Designing an antibody Fv against ribosomal protein L7/L12

The surface covered by this binder was a mostly helical face of ribosomal protein L7/L12 from Vibrionaceae, where exposed leucine and isoleucine side chains lay among lysines and glutamates, with loops and a strand alongside.

Target sequence: MQKSQLIAEQKFNVLLTAADGKKVDIIQAVKDATGLSLIESKSVVENLPAVLREKLPKAEAETLEKALEAAGAAVEIKPVQ

Starting Fv: VH: EVKLEESGGGLVQPGGSMKLSCVASGITFSKSIASWVRQSPEKGLEWVAEIEPKSENYATHYAASVKGRFTISRDDSKSSVYLQMNNLRPEDTGIYYCTTIAFDSDAPEYWGQGTSLTVSS VL: DIVLTQSPASLAVSLGQRATISCRASESDSDSPYSTVNWFQQRPGQPPKLLIYATKNLESGVPARFSGSGSGTDFSLNIHPMEEDDTAMYFCQQYRNGRSTFGGGTKLEIK

Predicted complex (target, then binder):
């Protein structure tokens, strides 16, 4: 069996690295992305950098990145090792 | 200056009811989460309930120890949060603090001075 | 439910020395990379006052001799140098799954 036929889909982590935009908008975007409560989402935004989601398919990670960047956040997408 | 002023505490028999109130000033109360936290020598600090702002459809959450007996509510026009406490037990005895959290600032979680509740025969 | 375990329950520290208070969260959710704690100070006869939020951020007006650190399930509050005004109860707090939990408290006093 060739190795290429068994390669699992590459997964990605999404990191929130800065929140220079409007804090309330970024908190809401984090809440929408994670399902966390409003208070928990505020705590995430106040303790950066933070891993926001783990092991996402590439398309899903990119969609999330766009939503967070639209709210004024800085985001990094990193492949899972 | 932010002020949270609790009222409504006192002495009550087991099985009785009591309603606590807290009035906030110096903050945009309608955009804050409001909570009740109690303190006793036996249990220390214990979160009791919270009610979220209108933007979160006034969602409520309760500690397991009070769920079904206590009801948190708010009146944004009066900058007030309430705690209706039914079927009170001796273990509900303590000082009850009103707290608030804002989401668009690094401002502190604000706490009132507390109101005392004693549940005893 | 999350349990926050503080240690020690009581601590006496000489003036000018370092006080360290530990807060450990029970493991309840392996998918919680967002864990933070807040730290509160309570002087006798007063309500709790926020010192540190989101693990490491000093609240406005809190002296720089207070600091917070930690991640995952293990968190610490440090006070250095210890001053007379620091005699108080100290509590950690965590929000998780729409709930809040407090540690059992640490009584800190001058040796």
């Amino acid at each position: 069996m060739q190795k290429s036929q068994l390669i699992a889909e590459q997964k990605f982590n999404v990191l929130l690295t800065a929140a220079d935009g409007k804090k309330v908008d970024i908190i809401q975007a984090v809440k929408d992305a994670t399902g966390l409560s409003l208070i928990e989402s505020k705590s995430v935004v106040e303790n950066l950098p933070a891993v926001l989601r783990e092991k996402l398919p590439k398309a899903e990670a990119e969609t999330l990145e766009k939503a967070l960047e639209a709210a004024g956040a800085a985001v990094e997408i990193k492949p899972v090792q | 200056e932010v002020k949270l002023e609790e009222s409504g505490g006192g002495l009550v028999q087991p099985g009785g009811s009591m309603k606590l109130s807290c009035v906030a000033s110096g903050i945009t109360f309608s955009k804050s989460i409001a909570s009740w936290v109690r303190q006793s020598p036996e249990k220390g600090l214990e979160w009791v309930a919270e009610i979220e702002p209108k933007s979160e459809n006034y969602a409520t959450h309760y500690a397991a120890s009070v769920k079904g007996r206590f009801t948190i509510s708010r009146d944004d026009s009066k900058s007030s949060v309430y705690l209706q406490m039914n079927n009170l037990r001796p273990e509900d005895t303590g000082i009850y603090y009103c707290t608030t959290i804002a989401f668009d600032s690094d401002a502190p979680e604000y706490w009132g001075q507390g109101t005392s509740l004693t549940v005893s025969s | 439910d999350i349990v926050l375990t503080q240690s020690p329950a009581s601590l006496a520290v000489s003036l000018g020395q370092r006080a360290t208070i530990s807060c450990r969260a029970s493991e309840s959710d392996s998918d919680s990379p967002y864990s933070t704690v807040n730290w509160f100070q309570q002087r006798p006869g007063q309500p709790p006052k926020l010192l540190i939020y989101a693990t490491k951020n000093l609240e406005s007006g809190v002296p720089a001799r207070f600091s917070g650190s930690g991640s995952g399930t293990d968190f610490s509050l440090n006070i250095h140098p210890m001053e007379e005004d620091d005699t108080a109860m100290y509590f950690c707090q965590q929000y998780r799954n729409g709930r809040s939990t407090f540690g059992g408290g640490t009584k800190l006093e001058i040796k």

Residues are numbered sequentially along each chain, without an antibody numbering scheme. All structures and binding effects came from computer models, and none was measured.

At the start, heavy-chain I33, P53, I101 and F103 and light-chain Y95 covered the hydrophobic patch formed by target L38 and I39. Heavy-chain E56 and D106 made salt bridges to target K31 and K23, respectively. Light-chain Y34 lay against target L36, V44 and L52, while light-chain Y53, A54 and N57 gathered around target E46. Each mutant was built from and compared with the current lead, initially this starting Fv.

1. The predicted binding call for heavy-chain E50F with S105E was a gain. In CDR-H2, E50 had only grazed target I39, and F50 made no consistent contact. In CDR-H3, E105 kept the backbone hydrogen bond to target K23 and added one to K42. An acid near these lysines may have helped, as may removing one beside the hydrophobic patch. Both substitutions were carried forward in the new lead.

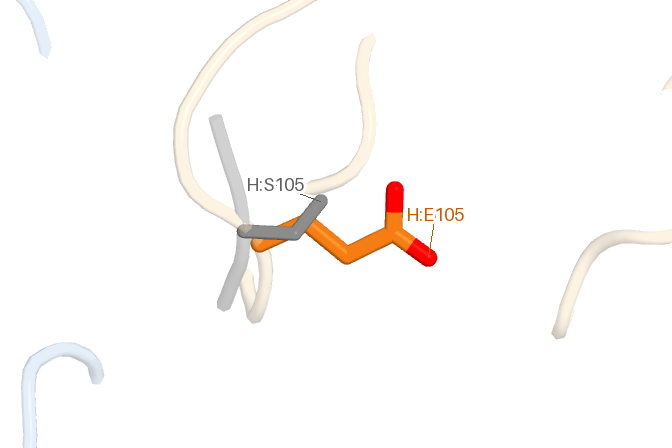
Heavy-chain S105E, with no target residue near enough to draw; close-ups show old side chains in gray, new ones in orange and target residues in blue. Here and below, any dashes link polar atoms that lie close in one sampled model; a bond that most other predictions lack is treated as absent in the text.

2. My read on the prediction for light-chain A54L with N57D was a large loss of affinity. In CDR-L2, A54 had rested against target E46, and N57 had hydrogen-bonded to its backbone. The mutant could not be placed reliably on the target, so crowding by leucine and repulsion between aspartate and E46 remained conjectures. Neither substitution was kept.

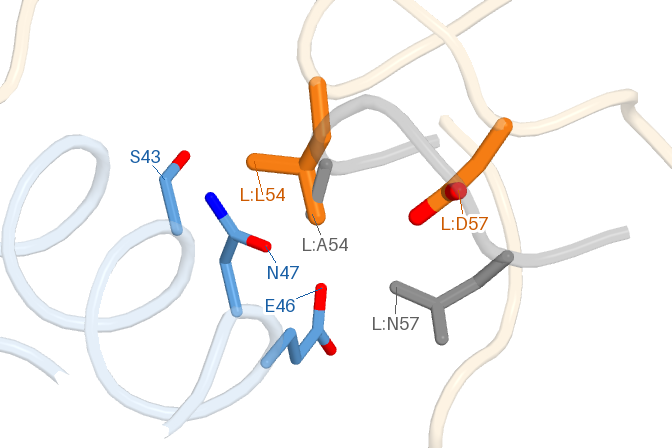
Light-chain A54L and N57D with target S43, E46 and N47.

3. The binder bearing heavy-chain F50E and F103M was predicted to hold the target less well than the current lead. The restored E50 again brushed target I39. In CDR-H3, M103 kept the contacts of F103 with target I27 and L38 and also reached K42. The returning charge or a poorer fit of flexible methionine could have been responsible, and the pair was dropped.

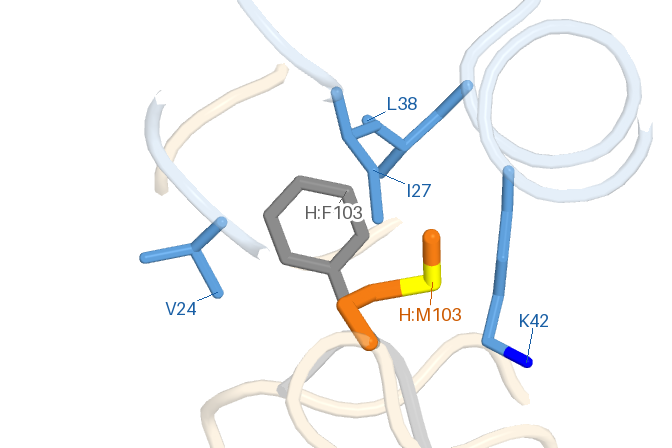
Heavy-chain F103M with target V24, I27, L38 and K42.

4. Carrying heavy-chain F103M and light-chain Y95E, the binder formed a weaker modelled interaction than the current lead. M103 retained target L38 but exchanged I27 for K42. In CDR-L3, E95 still lay against target I39, putting a carboxylate where an aromatic ring had covered a hydrophobic side chain. That was plausibly costly, although methionine had now appeared in two losses. The lead was unchanged.

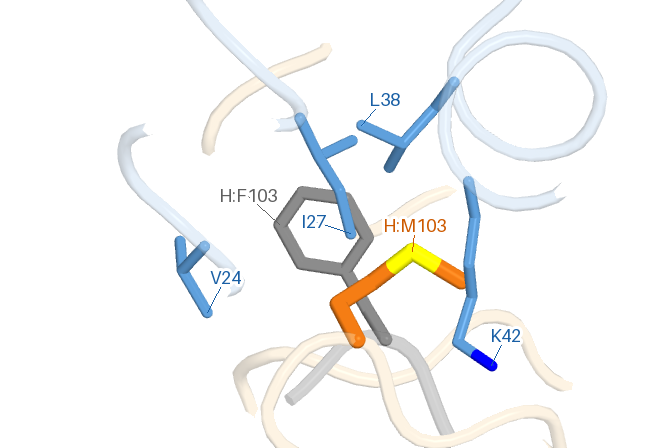
Heavy-chain F103M among target V24, I27, L38 and K42.

5. The computed effect of light-chain A54R with Y95F on binding was strongly detrimental. A54 had contacted target E46 and Y95 target I39, but the mutant gave no dependable complex. Arginine might have seemed a natural partner for E46, yet complementary charge helps only if the side chain fits. Either its bulk or the missing tyrosine hydroxyl may have mattered, and both substitutions were discarded.

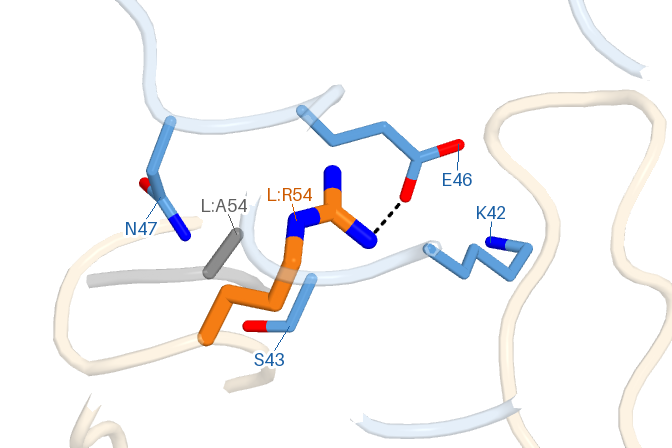
Light-chain A54R with target K42, S43, E46 and N47.

6. Our model estimated that heavy-chain A107G with light-chain T55V left binding about the same. In CDR-H3, G107 kept a backbone hydrogen bond to target E46 and added one to K42. In CDR-L2, V55 settled against target N47, which threonine had only skimmed, and light-chain T36 gained contact with target S43. These additions brought no evident benefit, and the pair was not adopted.

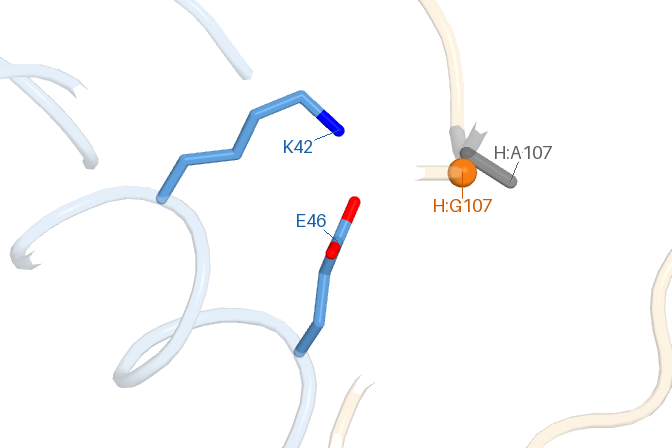
Heavy-chain A107G with target K42 and E46.

7. For heavy-chain E56D with I101L, the predicted binding call was a loss. In CDR-H2, the shorter D56 preserved the salt bridge to target K31 but no longer reached L38. In CDR-H3, L101 met target I39 and K42, as isoleucine had. Lost reach or altered branching may have outweighed new contacts from light-chain P33 to target V51 and light-chain G98 to target E40. The lead stood.

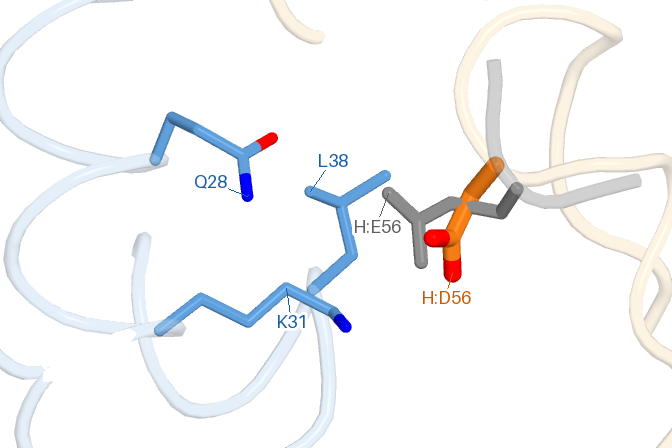
Heavy-chain E56D with target Q28, K31 and L38.

8. I read the prediction for heavy-chain I101R with light-chain A54Y as a large drop in affinity. I101 had lain against target I39 and K42, and A54 against target E46; no trustworthy arrangement emerged for their replacements. Arginine would have brought positive charge toward a lysine, and tyrosine much more bulk to the alanine site. Either could have disrupted the interface, and neither was retained.

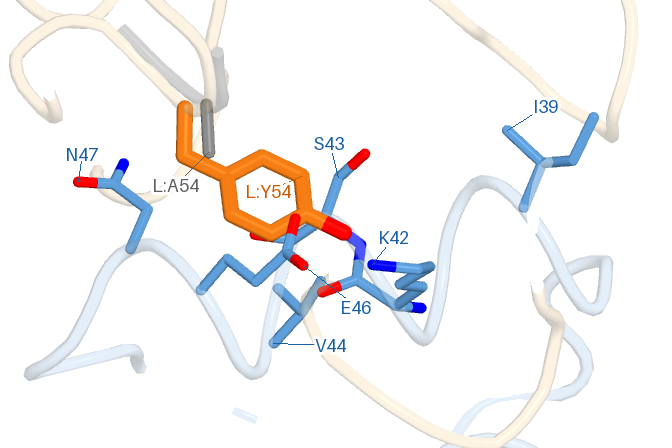
Light-chain A54Y, overlaid on the earlier design's pose, with target I39, K42, S43, V44, E46 and N47.

9. The binder bearing light-chain T36H and G98F was expected to stick about as well as the current lead. In CDR-L1, H36 kept the contact with target N47, added a hydrogen bond to it and reached S43. In CDR-L3, F98 leaned on target S37, whereas glycine had grazed E40. Light-chain A54 and K56 also engaged target N47. Both sites apparently had room for rings, but the pair was not carried forward.

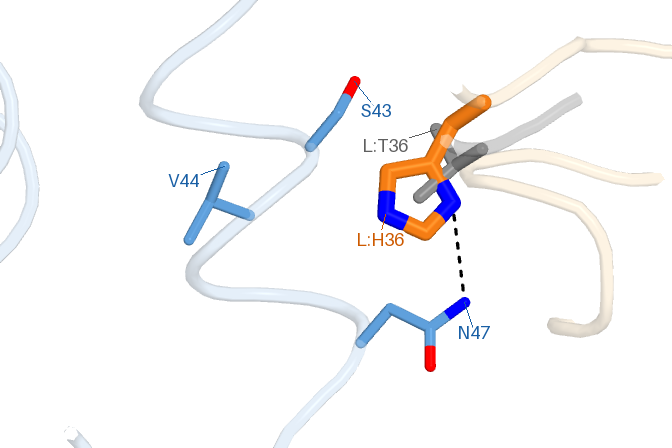
Light-chain T36H with target S43, V44 and N47.

10. With light-chain Y53W and G98S, the modelled interaction was weaker than that of the current lead. At framework position 53, tryptophan rested on target E46 as tyrosine had. S98 made only glancing contact with target S37 and E40, and light-chain Y34 gained a hydrogen bond to the backbone of target V51. The contacts did not explain the loss, and the mutant was set aside.

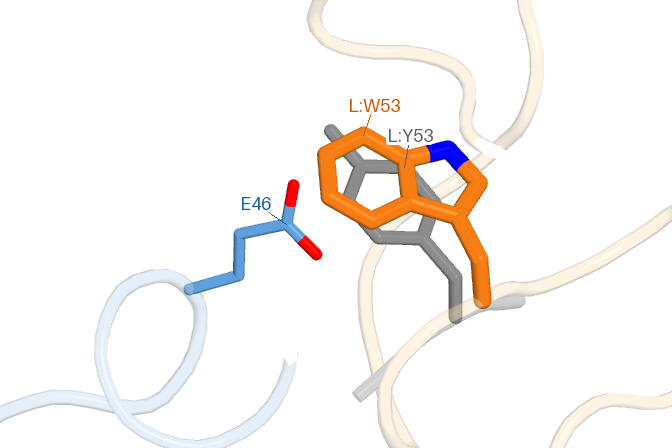
Light-chain Y53W with target E46.

11. The predicted effect of light-chain T55G with Y95L on binding was severely detrimental. G55 gave up a faint contact with target N47, while L95 still met target I39. New contacts from heavy-chain A107 to target K42 and light-chain Y34 to target V51 did not compensate. Glycine may have loosened CDR-L2, or leucine may have been a poor substitute for tyrosine's shape and hydroxyl. The lead remained in place.

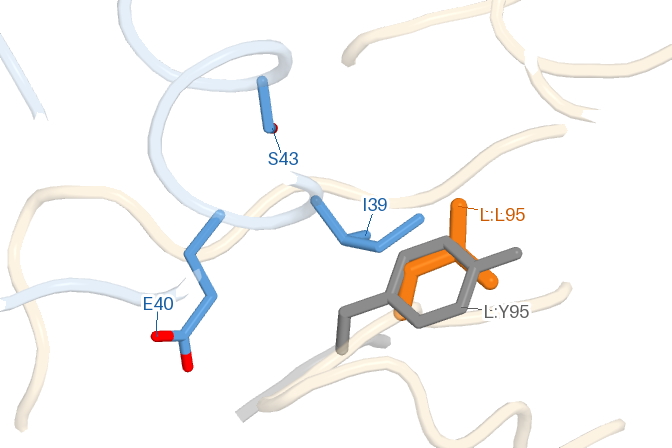
Light-chain Y95L with target I39, E40 and S43.

12. Our model estimated that heavy-chain E105Y with light-chain Y95F greatly diminished binding. E105 had made backbone hydrogen bonds to target K23 and K42, and Y95 had covered target I39, but the mutant's placement was uncertain. Losing an acid near two lysines was one possible cause. Y95F had also now featured in two large losses, though never alone. Both substitutions were dropped.

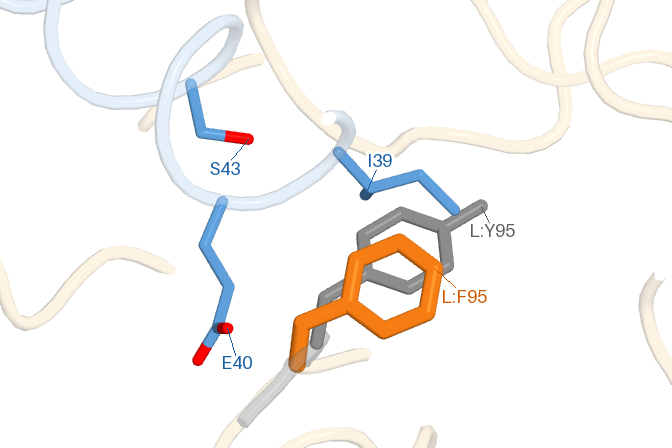
Light-chain Y95F, overlaid on the earlier design's pose, with target I39, E40 and S43.

13. The computed binding call for heavy-chain F50L with light-chain Y53S was essentially no change. Neither F50 nor L50 contacted the target consistently. S53 retained only a trace of the contact with target E46, while light-chain K56 gained a hydrogen bond to target N47, perhaps in compensation. Neither ring appeared indispensable in this combination, but the current lead was kept.

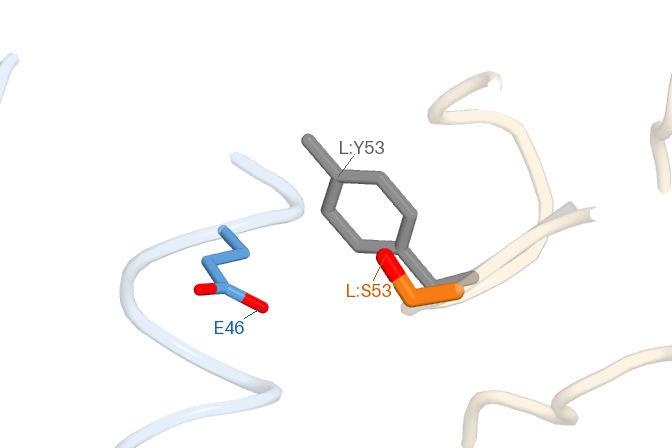
Light-chain Y53S with target E46.

14. My read on heavy-chain I101E with light-chain Y53W was a large loss in predicted affinity. E101 stayed against target I39 and formed a salt bridge with K42, and W53 remained on target E46. Light-chain A54 and K56 gained contacts with target S43 and N47, respectively. The salt bridge may not have repaid the cost of stripping water from a carboxylate beside I39, although Y53W had accompanied an earlier loss too. The pair was rejected.

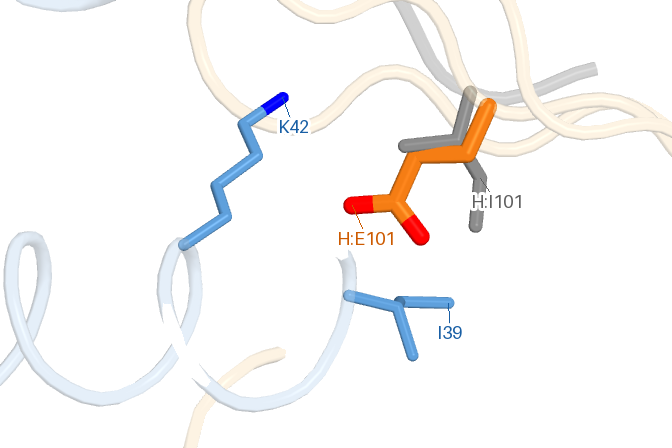
Heavy-chain I101E with target I39 and K42.

15. The binder bearing light-chain D31N and P33K was predicted to stick far better than the current lead. Neither original CDR-L1 residue had made a lasting target contact. K33 now lay along target E54 and formed a salt bridge with it, N31 brushed target L36, and light-chain T36 gained target S43. Adding a base and removing an acid plausibly suited the loop to this glutamate-bearing strand. The mutant became the current lead.

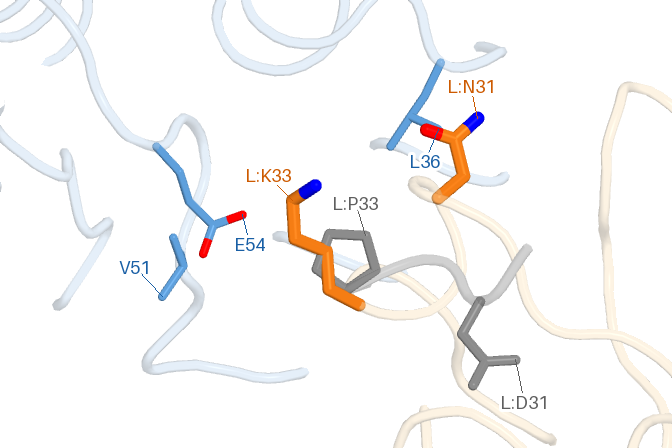
Light-chain P33K and D31N with target L36, V51 and E54.

16. Carrying light-chain T36V and Y53G, the binder made a weaker computed interaction than the current lead. V36 preserved threonine's contacts with target S43 and N47, whereas G53 lost touch with target E46. Since serine had been tolerated at position 53, the missing ring alone seemed an incomplete explanation. Glycine's flexibility, or a nonpolar valine between polar neighbours, may have contributed. Neither was kept.

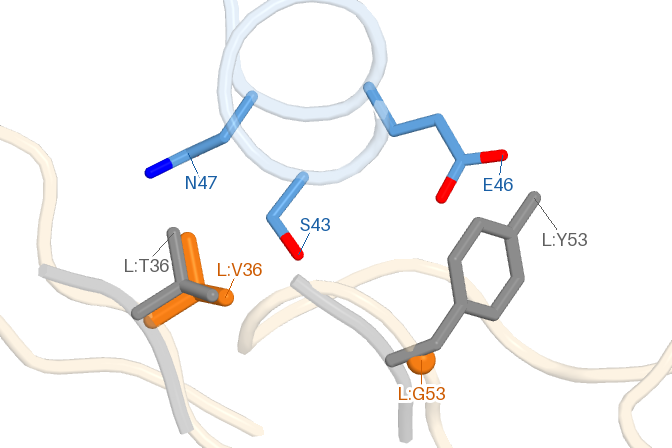
Light-chain T36V and Y53G with target S43, E46 and N47.

17. The modelled effect of heavy-chain K31L with light-chain G98Y on binding was roughly neutral. Position 31, in CDR-H1, made no persistent target contact with either side chain. Y98 rested on target S37, where glycine had skimmed S37 and E40, and heavy-chain F50 came against target I39. A ring at light-chain 98 was again accommodated without evident gain, and the lead was unchanged.

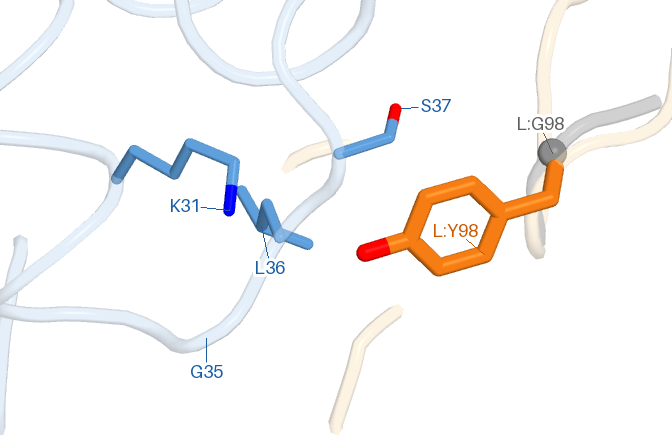
Light-chain G98Y with target K31, G35, L36 and S37.

18. Our model estimated that heavy-chain F103L with A107G made little difference to binding. F103 had contacted target L38, I39 and K42, whereas L103 kept only L38. G107 replaced faint contacts with a backbone hydrogen bond to target E46, heavy-chain E105 regained one to target K42, and heavy-chain I33 reached target L38. These may have offset the reduced packing. The pair was not adopted.

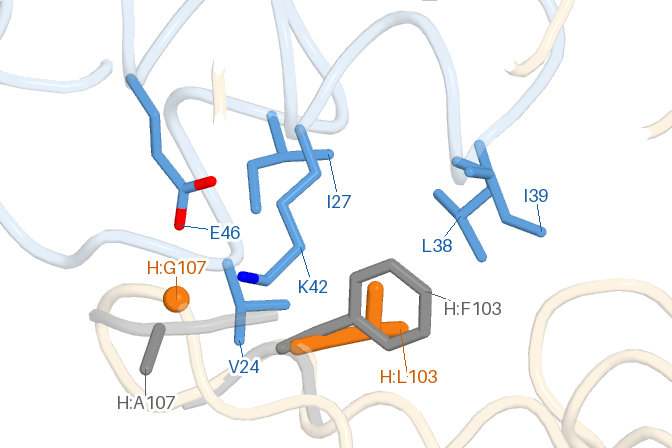
Heavy-chain F103L and A107G with target V24, I27, L38, I39, K42 and E46.

The best design overall was mutant 15, which carried heavy-chain E50F and S105E with light-chain D31N and P33K. Its interface was modelled with confidence, and it was predicted to bind far better than the starting Fv.

Final Fv: VH: EVKLEESGGGLVQPGGSMKLSCVASGITFSKSIASWVRQSPEKGLEWVAFIEPKSENYATHYAASVKGRFTISRDDSKSSVYLQMNNLRPEDTGIYYCTTIAFDEDAPEYWGQGTSLTVSS VL: DIVLTQSPASLAVSLGQRATISCRASESDSNSKYSTVNWFQQRPGQPPKLLIYATKNLESGVPARFSGSGSGTDFSLNIHPMEEDDTAMYFCQQYRNGRSTFGGGTKLEIK

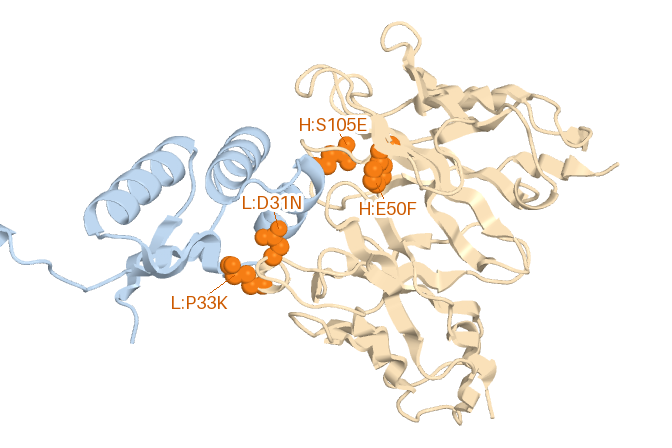
The final complex, with the target in pale blue, the binder in pale orange and side chains that differ from the start as orange spheres.

The predictions favored a hydrophobic centre bordered by complementary charges, though paired substitutions left each individual preference an inference. Over target L38, I39 and K42, they favored isoleucine at heavy-chain 101, phenylalanine or possibly leucine at heavy-chain 103, and tyrosine at light-chain 95. Light-chain Y34, never varied, covered a second patch around target L36, V44 and L52. At the border, they favored glutamate at heavy-chain 56 facing target K31, acids at heavy-chain 105 and 106 near target K23, and lysine at light-chain 33 facing target E54, accompanied by neutral light-chain N31.

The changes to avoid were bulk at light-chain A54, charge at heavy-chain I101 and replacement of light-chain Y95, all of which appeared only in mutants with weaker predicted binding. The same held for methionine at heavy-chain 103 and tryptophan or glycine at light-chain 53. Extra contacts around target S37 and N47 brought no clear return. Both predicted gains left the central hydrophobic residues intact and placed a complementary charge near the edge of the interface.